# Recognition of a GntR-type helix-turn-helix domain by an antibody Fv

A protein surface that mixes exposed hydrophobic groups with charges poses a double problem: a binder must cover the former while replacing the water it strips from the latter. The target here is an HTH gntR-type domain-containing protein from an Acidobacteriota bacterium.

Target sequence: MTVEIRTNGGCTTMYEPLLARIRSEFVEMPGLHLTLPQAQRLWGLDERTCREILTALVDMRFLARRRNGSFARAPAGG

Starting Fv: VH: QVQLQQSGADLVRPGASVKLSCTASGFFFKYRAIHWVKQRPEQGLEWIGRILAYDGDAKYAPKFQDKATLTADTSSNTAYLQLSSLTSEDTAVYYCGRGTSMDSWGQGTTLTVSS VL: DIVMTQSQKLMSTSVGDRVSITCKASQIVDDMLAWYQQKPGQSPKPLIYLASPRHTGVPDRFTGSGSGTDFTLTINNVQSDDLADYFCLQTENDLDTFGAGTKLELK

Modelled complex:
């Protein structure tokens, strides 16, 4: 699935549904871990869009970034 | 290009309140955390807290729980640090930073509390 | 609160030396540890995130290591430009805490 997002300076029309979808995929697959390129391929997203969503989920403490640059569910109790 | 632009230096009297600003550009402010850090003259860095702009969720270090209030305005891409009941201990440079890793920092705002 | 201890407040060195700055957490923080450099009158500059990866533009003579509670920032081949204060920050528990800092200066 390919979703077009306007990420330039505050255009977020498609951003919130995409963030919710990606969050739910990590909920459904708790052991999922993806590098940025793997996430781009999995969801058909450009690099900027994918990075912005994944780092937003890290800021919300839902995901954690591993040393190798991959993203996975954050440990409980953080 | 990511930027955090902070409000200018301020001189205030003890007992007053002040509201410092941090305006973001070059990224989606709404979904990022903004962190605030205090640095007293010739001292180290103290973490004050962080805010998520999209829902206003704020977290504070215990020392600042009754001193600081964090807010954000997504329409202006601006985070705010309000400090209340100012004393000389509040004289410091205040920084804002982006995200859990604080990968981008504002230039700092100098606050002087003086009678 | 998680207390971050930088046991050396001041380290004296010479250009070309290798120095190691330590940071110890009062409890396990896994790899949720960052390092910052600060020069007088400037904002802190990010160096290392997640204990070891370098931030963009950071020279490879800066190396982060450690996990759990014991962390080290190593500066190989110290340059005069590296004379600054260095702070660690833990972000494991959404109540971030800094170390007190280590000043690096010339002998």
């Amino acid at each position: 699935m390919t979703v077009e997002i306007r990420t330039n300076g505050g255009c977020t029309t498609m951003y919130e549904p995409l963030l919710a979808r990606i969050r739910s995929e990590f909920v459904e697959m708790p052991g999922l871990h993806l590098t940025l390129p793997q996430a781009q391929r999995l969801w058909g997203l450009d690099e900027r869009t994918c990075r912005e969503i994944l780092t937003a989920l890290v800021d919300m403490r839902f995901l954690a970034r591993r040393r190798n640059g991959s993203f996975a569910r954050a440990p409980a109790g953080g | 290009q990511v930027q955090l632009q902070q409000s200018g230096a301020d001189l205030v009297r003890p007992g007053a309140s002040v509201k410092l600003s941090c305006t973001a550009s070059g990224f989606f402010f709404k979904y990022r955390a903004i962190h605030w850090v205090k640095q007293r003259p010739e001292q180290g860095l103290e973490w004050i807290g962080r805010i998520l702009a999209y829902d206003g969720d704020a977290k504070y270090a215990p020392k600042f729980q009754d001193k600081a209030t964090l807010t954000a305005d997504t329409s202006s891409n601006t985070a705010y640090l309000q400090l209340s009941s100012l004393t000389s201990e509040d004289t410091a440079v205040y920084y804002c930073g982006r995200g859990t890793s604080m990968d981008s920092w504002g230039q700092g705002t100098t606050l002087t509390v003086s009678s | 609160d998680i207390v971050m201890t930088q046991s050396q407040k001041l380290m004296s060195t010479s250009v070309g030396d290798r120095v190691s700055i330590t940071c110890k957490a009062s409890q396990i923080v896994d790899d949720m540890l960052a390092w910052y450099q600060q020069k007088p009158g400037q904002s802190p500059k990010p160096l290392i995130y997640l204990a070891s990866p370098r931030h963009t533009g950071v020279p490879d003579r800066f190396t982060g290591s450690g996990s759990g509670t014991d962390f080290t920032l190593t500066i190989n081949n110290v340059q005069s430009d590296d004379l600054a204060d260095y702070f660690c920050l833990q972000t494991e528990n959404d109540l971030d805490t800094f170390g007190a800092g280590t000043k690096l200066e010339l002998k």

All structures are modelled, and every effect on binding is a prediction drawn from them. Numbering is sequential along each chain. Binder residues carry the prefix VH or VL, and unprefixed residues belong to the target. Each variant is built on, and compared with, the best design so far, called the incumbent.

## VH F28N and VL N93S

VH Phe28, in CDR-H1, rests against Thr7, Cys11, Thr12 and Tyr15, while VL Asn93, in CDR-L3, makes no lasting contact. The variant's predicted grip is far looser than the starting design's. No reliable binding mode emerges, plausibly because a small amide cannot cover the surface an aromatic ring does.

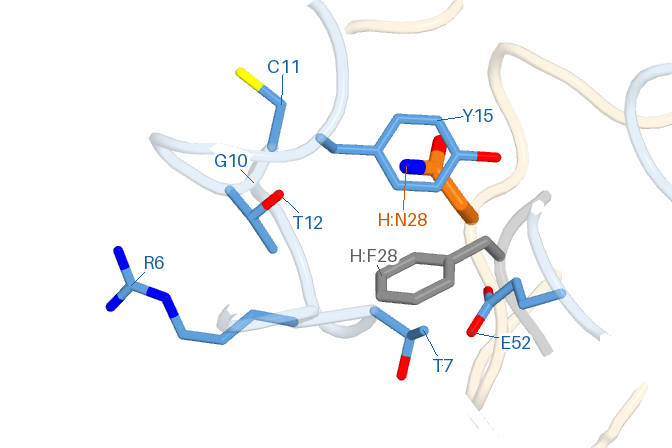
VH F28N near Thr7, Cys11, Thr12 and Tyr15, with the old side chain gray, the new one orange and target residues blue. Each close-up shows one of several predicted models, with close polar atoms joined by dashes; a bond that most other predictions lack is treated as absent in the text.

## VH Y31L, VH D55N and VL T91Y

VH Tyr31 lies against Tyr15, Glu16 and Leu19, hydrogen bonding to Glu16. VH Asp55 has no steady partner, and VL Thr91 makes a backbone hydrogen bond with Arg61. Following these replacements, the binder is expected to bind more tightly, and it becomes the incumbent.

VH Leu31 settles against Tyr15, Glu52 and Ala56, VL Tyr91 keeps the backbone bond, and VH Asn55 stays uninvolved. Elsewhere, VH Thr100 nestles against Val58 and Asp59, and VL Asp96 pairs with Arg61. The fit may be closer overall, but no single replacement can be credited.

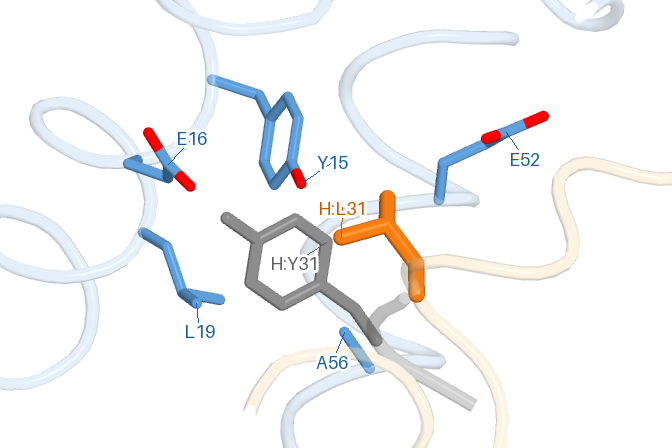
VH Y31L with Tyr15, Glu16, Leu19, Glu52 and Ala56.

## VH L31A, VH R32A and VH T100F

VH Leu31 touches Tyr15, Glu52 and Ala56, VH Arg32 lies along Thr55 and forms a salt bridge with Asp59, and VH Thr100 meets Val58 and Asp59. In the prediction, these replacements make binding far worse. The complex has no dependable arrangement. The alanines give up packing and charge pairing, while phenylalanine may crowd CDR-H3.

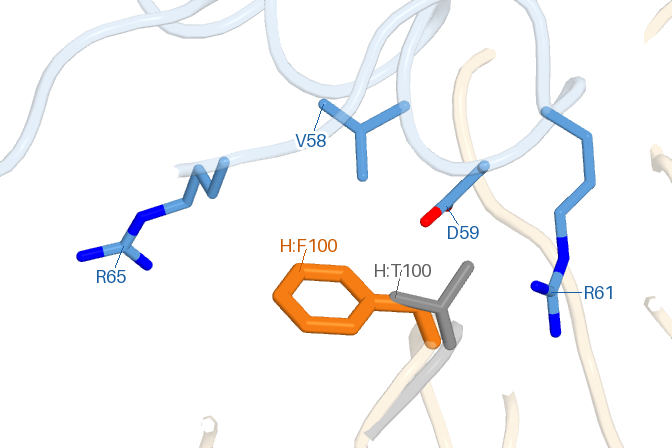
VH T100F, overlaid on the incumbent's pose, with Val58, Asp59, Arg61 and Arg65.

## VH A33S and VL E92G

VH Ala33 sits against Asp59 with a backbone hydrogen bond, and VL Glu92 has a backbone bond with Arg61. The modelled grip is tighter than before, and both replacements are carried forward.

VH Ser33 keeps alanine's contacts and adds a hydrogen bond to Asp59, whereas VL Gly92 only grazes Arg61. A hydroxyl that satisfies a carboxylate with little added bulk is the likelier source of the gain, though it is not tested alone.

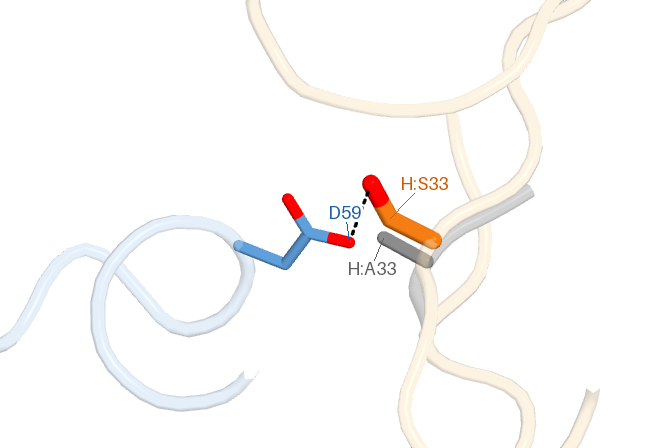
VH A33S beside Asp59.

## VH F28N and VL P53K

VH Phe28 now leans on Tyr15, and VL Pro53, in CDR-L2, on Arg67. With these replacements, the binder is predicted to bind much less tightly. It docks differently, with VH Asn28 disengaged and VL Lys53 brushing Pro30 and Gly31. Both loss of the ring and a positive charge introduced near Arg67 could disfavor the earlier pose.

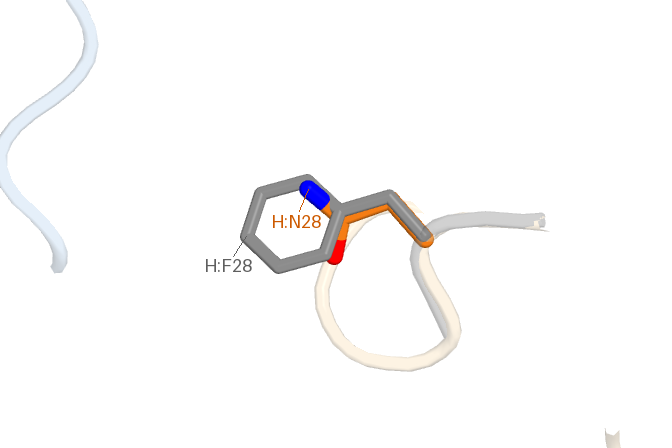
VH F28N, with the incumbent overlaid on the variant's pose and no target residue near enough to draw.

## VH S33R, VL Y49H and VL D96N

VH Ser33 hydrogen bonds to Asp59, the framework residue VL Tyr49 skims Arg65, and VL Asp96 pairs with Arg61. These replacements make computed binding far worse, and no pose can be trusted. Arginine complements Asp59 in charge but may be too long for this spot, and the neutral amide forfeits the salt bridge to Arg61.

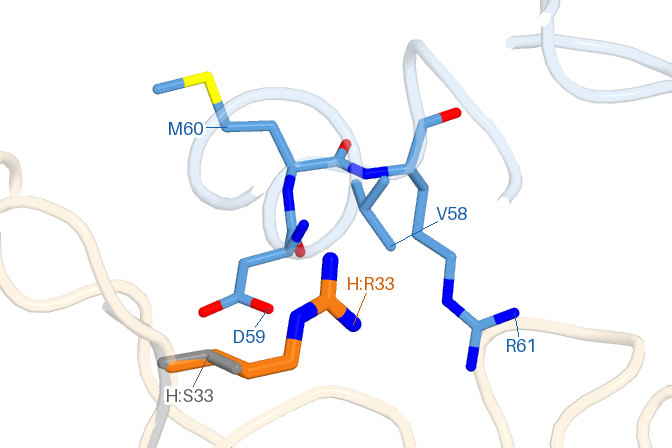
VH S33R, overlaid on the incumbent's pose, with Val58, Asp59, Met60 and Arg61.

## VH K30V, VL L50E and VL G92W

VH Lys30 pairs with Glu16, VL Leu50 lies against Arg65 and Arg67 with a backbone bond to the latter, and VL Gly92 grazes Arg61. The variant's predicted hold is far looser.

In a shifted pose, VH Val30 meets Tyr15 while VH Phe28 loses it. VL Glu50 pairs with Arg65 but leaves Arg67, and VL Trp92 reaches Gly77 and makes a backbone bond with Arg61. The new contacts apparently fail to repay those lost.

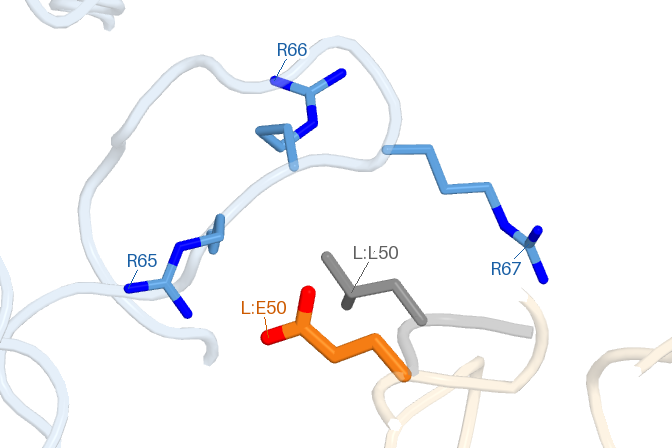
VL L50E with Arg65, Arg66 and Arg67.

## VH F28N and VL D96L

VH Phe28 covers Tyr15, and VL Asp96 offsets the charge of Arg61. Following these replacements, much weaker binding is expected. No credible complex results. Leucine cannot pair with a guanidinium group, and the recurring losses with VH F28N suggest that the ring matters, although another replacement always accompanies it.

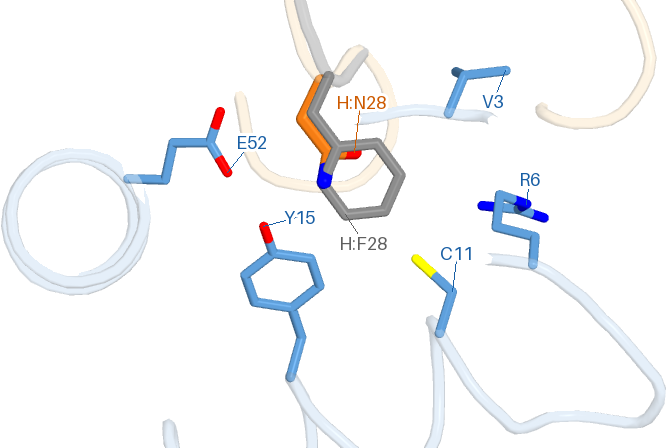
VH F28N, overlaid on the incumbent's pose, with Cys11, Tyr15 and Glu52.

## VH L31D, VH S33D and VL L50E

VH Leu31 touches Tyr15, Glu52 and Ala56, VH Ser33 bonds to Asp59, and VL Leu50 spans Arg65 and Arg67. These acidic replacements leave predicted binding about the same, so the incumbent stays.

The pose shifts. VH Asp31 hydrogen bonds to Tyr15 and touches Met60, VH Asp33 pairs with Arg61, and VL Glu50 pairs with Arg65. Against this, VH Asp33 approaches the like-charged Asp59, VH Arg50 approaches Arg61, and VL Asp31 loses its salt bridge to Arg67. Gains and costs seem to cancel.

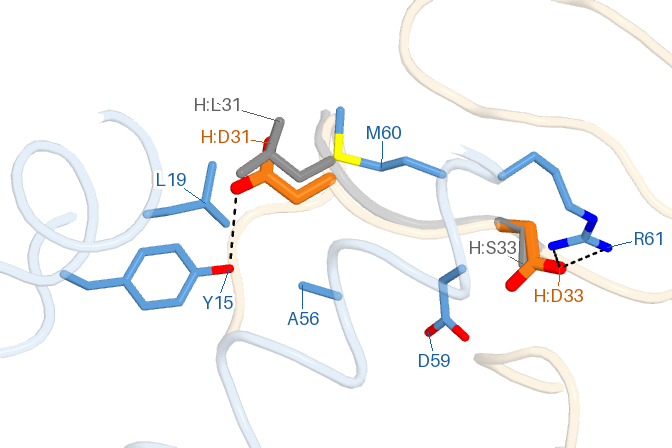
VH L31D and VH S33D, with the incumbent overlaid on the variant's pose, near Tyr15, Asp59, Met60 and Arg61.

## VH R32K, VL L50R and VL S52N

VH Arg32 engages Thr55 and Asp59, VL Leu50 lies against Arg65 and Arg67, and VL Ser52 brushes Arg67. The computed grip is far looser, with no well-defined pose. Lysine keeps the charge but lacks arginine's planar array of hydrogen bond donors, and VL Arg50 would face a strip of target arginines.

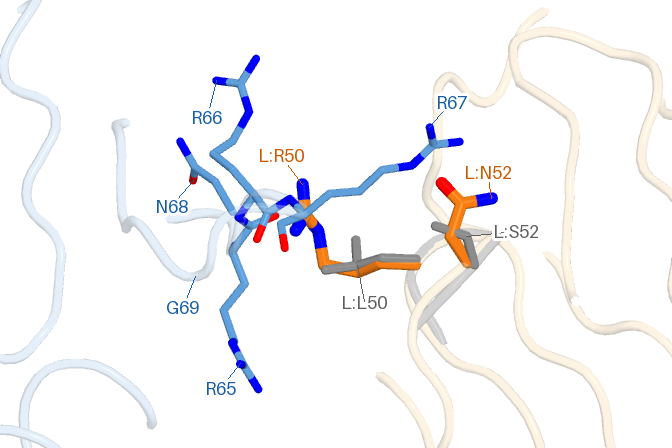
VL L50R and VL S52N, overlaid on the incumbent's pose, with Arg65, Arg66 and Arg67.

## VH S33E and VH L52H

VH Ser33 bonds to Asp59, and VH Leu52, in CDR-H2, covers Met60. After these replacements, the binder is predicted to hold much less tightly.

The pose shifts, and VH Glu33 pairs with Arg61 while sitting close to Asp59. VH His52 leaves Met60, and light-chain contacts with Arg61 and Arg67 fall away. Since aspartate at VH 33 was tolerated in another combination, charge alone is an unlikely explanation; the longer side chain or the uncovered methionine may matter.

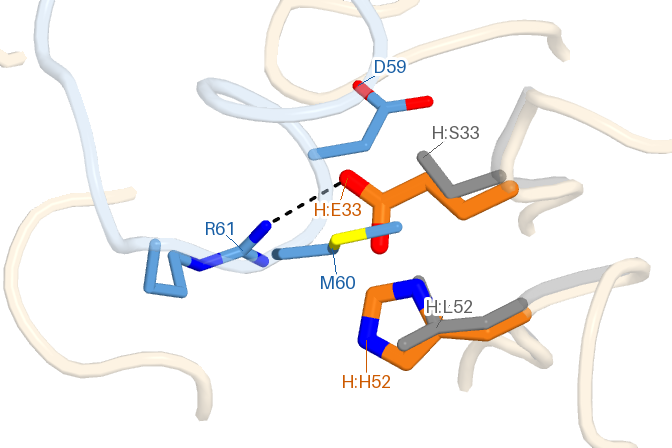
VH S33E and VH L52H with Asp59, Met60 and Arg61.

## VH S33N and VL D96W

VH Ser33 and VL Asp96 serve Asp59 and Arg61, respectively. Replacing them makes modelled binding far worse. The Fv moves to another site, where VH Asn33 bonds to the backbone of Leu42 and Trp43, and VL Trp96 skims Leu42. Exchanging a carboxylate for a bulky indole plausibly disrupts the fit around Arg61.

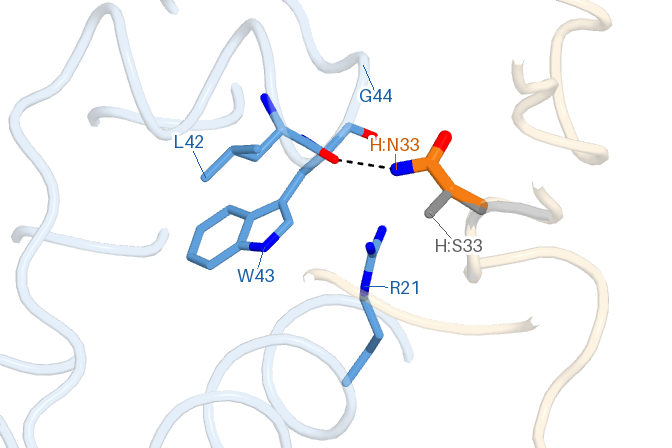
VH S33N, with the incumbent overlaid on the variant's pose, near Arg21, Leu42, Trp43 and Gly44.

## VL M32V, VL S52D and VL Y91W

VL Met32 and VL Ser52 lightly touch Ala64 and Arg67, respectively, and VL Tyr91 has a backbone bond with Arg61. The variant's expected grip is far looser, and its placement remains uncertain. The old contacts do little to explain this, although tryptophan could distort CDR-L3.

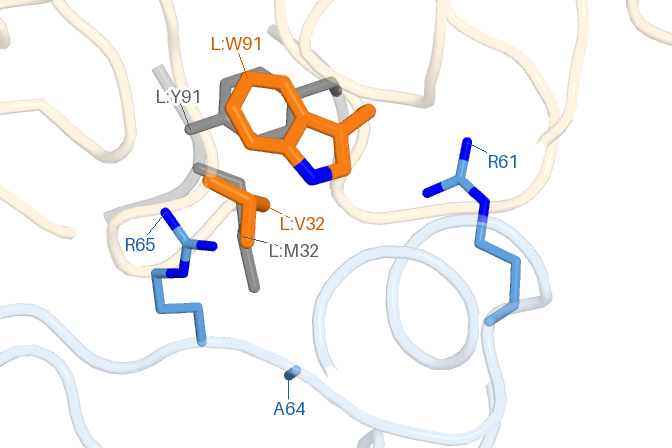
VL Y91W and VL M32V with Arg61, Ala64 and Arg65.

## VL P53N and VL D94M

VL Pro53 rests against Arg67, and VL Asp94 lies against Arg61 in a salt bridge. Following these replacements, the binder is expected to bind much less tightly. No convincing pose appears. Methionine removes a countercharge for Arg61, and losing proline may loosen CDR-L2.

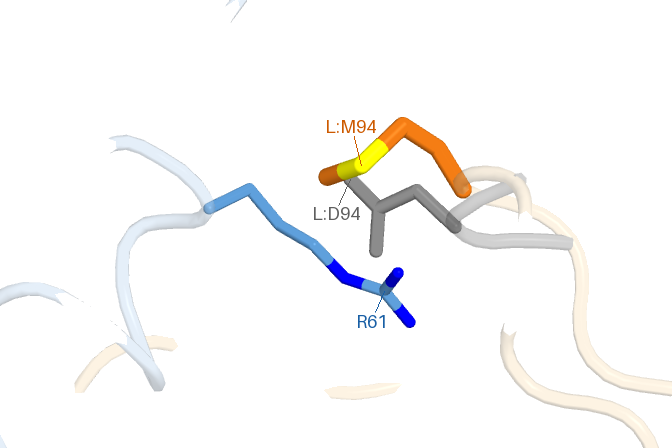
VL D94M, overlaid on the incumbent's pose, beside Arg61.

## VH Y54L, VL G92Y and VL N93S

VH Tyr54 touches Met60, while VL Gly92 and VL Asn93 only graze Arg61. These replacements make predicted binding better, and the variant becomes the incumbent.

With a shift in pose, VH Leu54 and VH Lys30 settle against Tyr15. VL Tyr92 and VL Ser93 make backbone bonds with Arg61, and VL Tyr92 joins VL Met32 against Pro75. Broader packing and fuller hydrogen bonding probably share the benefit. The presence of VL N93S here also points to VH F28N as the cause of the first variant's loss.

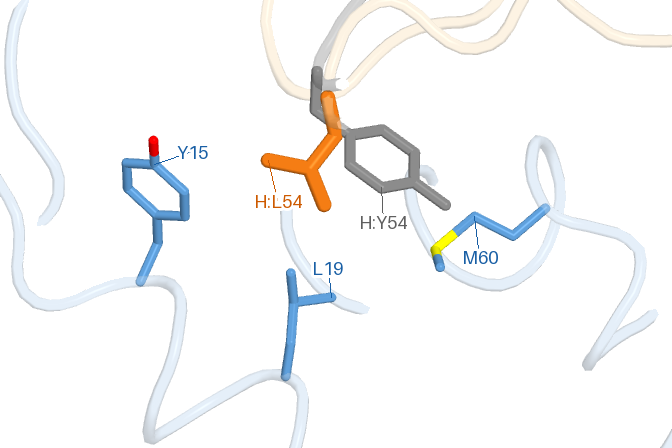
VH Y54L with Tyr15, Leu19 and Met60.

## VH L31F, VH T100E and VL Y92G

VH Leu31 touches Tyr15, Glu52 and Ala56, and VH Thr100 meets Val58, Asp59 and Arg61. VL Tyr92 covers Pro75 and makes a backbone bond with Arg61. The modelled grip is far looser than the incumbent's.

The pose shifts as VH Phe31 spreads over Tyr15, Glu16, Leu19 and Ala56. VH Glu100 keeps only Val58, and VL Gly92 disengages. VH Ser33 loses its side-chain bond to Asp59, and VH Leu54 leaves Tyr15. The ring's wider reach and a restored pairing of VH Lys30 with Glu16 seem insufficient compensation.

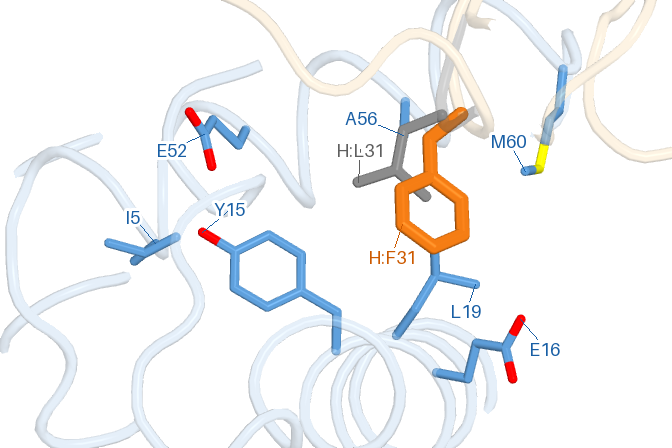
VH L31F with Tyr15, Glu16, Leu19, Glu52 and Ala56.

## VH G99S, VL D31L and VL S93Y

VH Gly99 skims Asp59, VL Asp31 pairs with Arg67, and VL Ser93 has a backbone bond with Arg61. With these replacements, much weaker binding is predicted, and no pose is dependable. Leucine deprives Arg67 of a countercharge, and the two larger residues may crowd their loops.

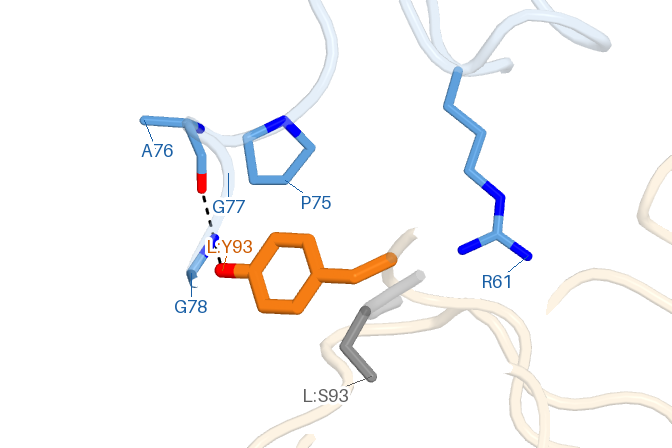
VL S93Y with Arg61, Pro75, Ala76 and Gly77.

## What the target asks of a binder

The best design differs from the start by VH Y31L, A33S, Y54L and D55N, and VL T91Y, E92Y and N93S. It is predicted to bind far better, with a confidently modelled interface.

Final Fv: VH: QVQLQQSGADLVRPGASVKLSCTASGFFFKLRSIHWVKQRPEQGLEWIGRILALNGDAKYAPKFQDKATLTADTSSNTAYLQLSSLTSEDTAVYYCGRGTSMDSWGQGTTLTVSS VL: DIVMTQSQKLMSTSVGDRVSITCKASQIVDDMLAWYQQKPGQSPKPLIYLASPRHTGVPDRFTGSGSGTDFTLTINNVQSDDLADYFCLQYYSDLDTFGAGTKLELK

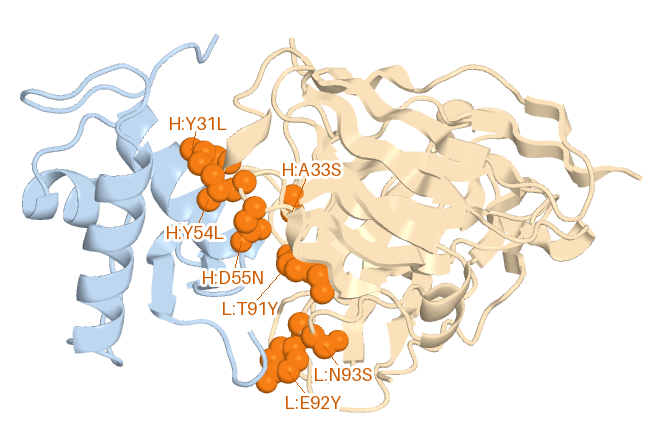
The final complex, with the target pale blue, the binder pale orange and side chains that differ from the start as orange spheres.

Because replacements come in groups, individual preferences remain inferences. The predictions favor nonpolar cover for Tyr15 and Met60, supplied by a ring at VH 28 and leucines at VH 31, 52 and 54. At Asp59 they favor arginine at VH 32, a small hydroxyl at VH 33 and a compact threonine at VH 100.

For Arg61, the models prefer carboxylates at VL 94 and 96, together with backbone hydrogen bonds from VL 91 to 93, where tyrosine at VL 92 also covers Pro75. The strip from Arg65 to Arg67 is best met by leucine at VL 50, proline at VL 53 and aspartate at VL 31.

The predictions disfavor removing the VH 28 ring, putting long side chains at VH 33 or 100, neutralizing the light-chain aspartates that pair with arginines, and adding positive charge to CDR-L2. A new salt bridge offers no predicted gain in the variants where it comes at the expense of established contacts.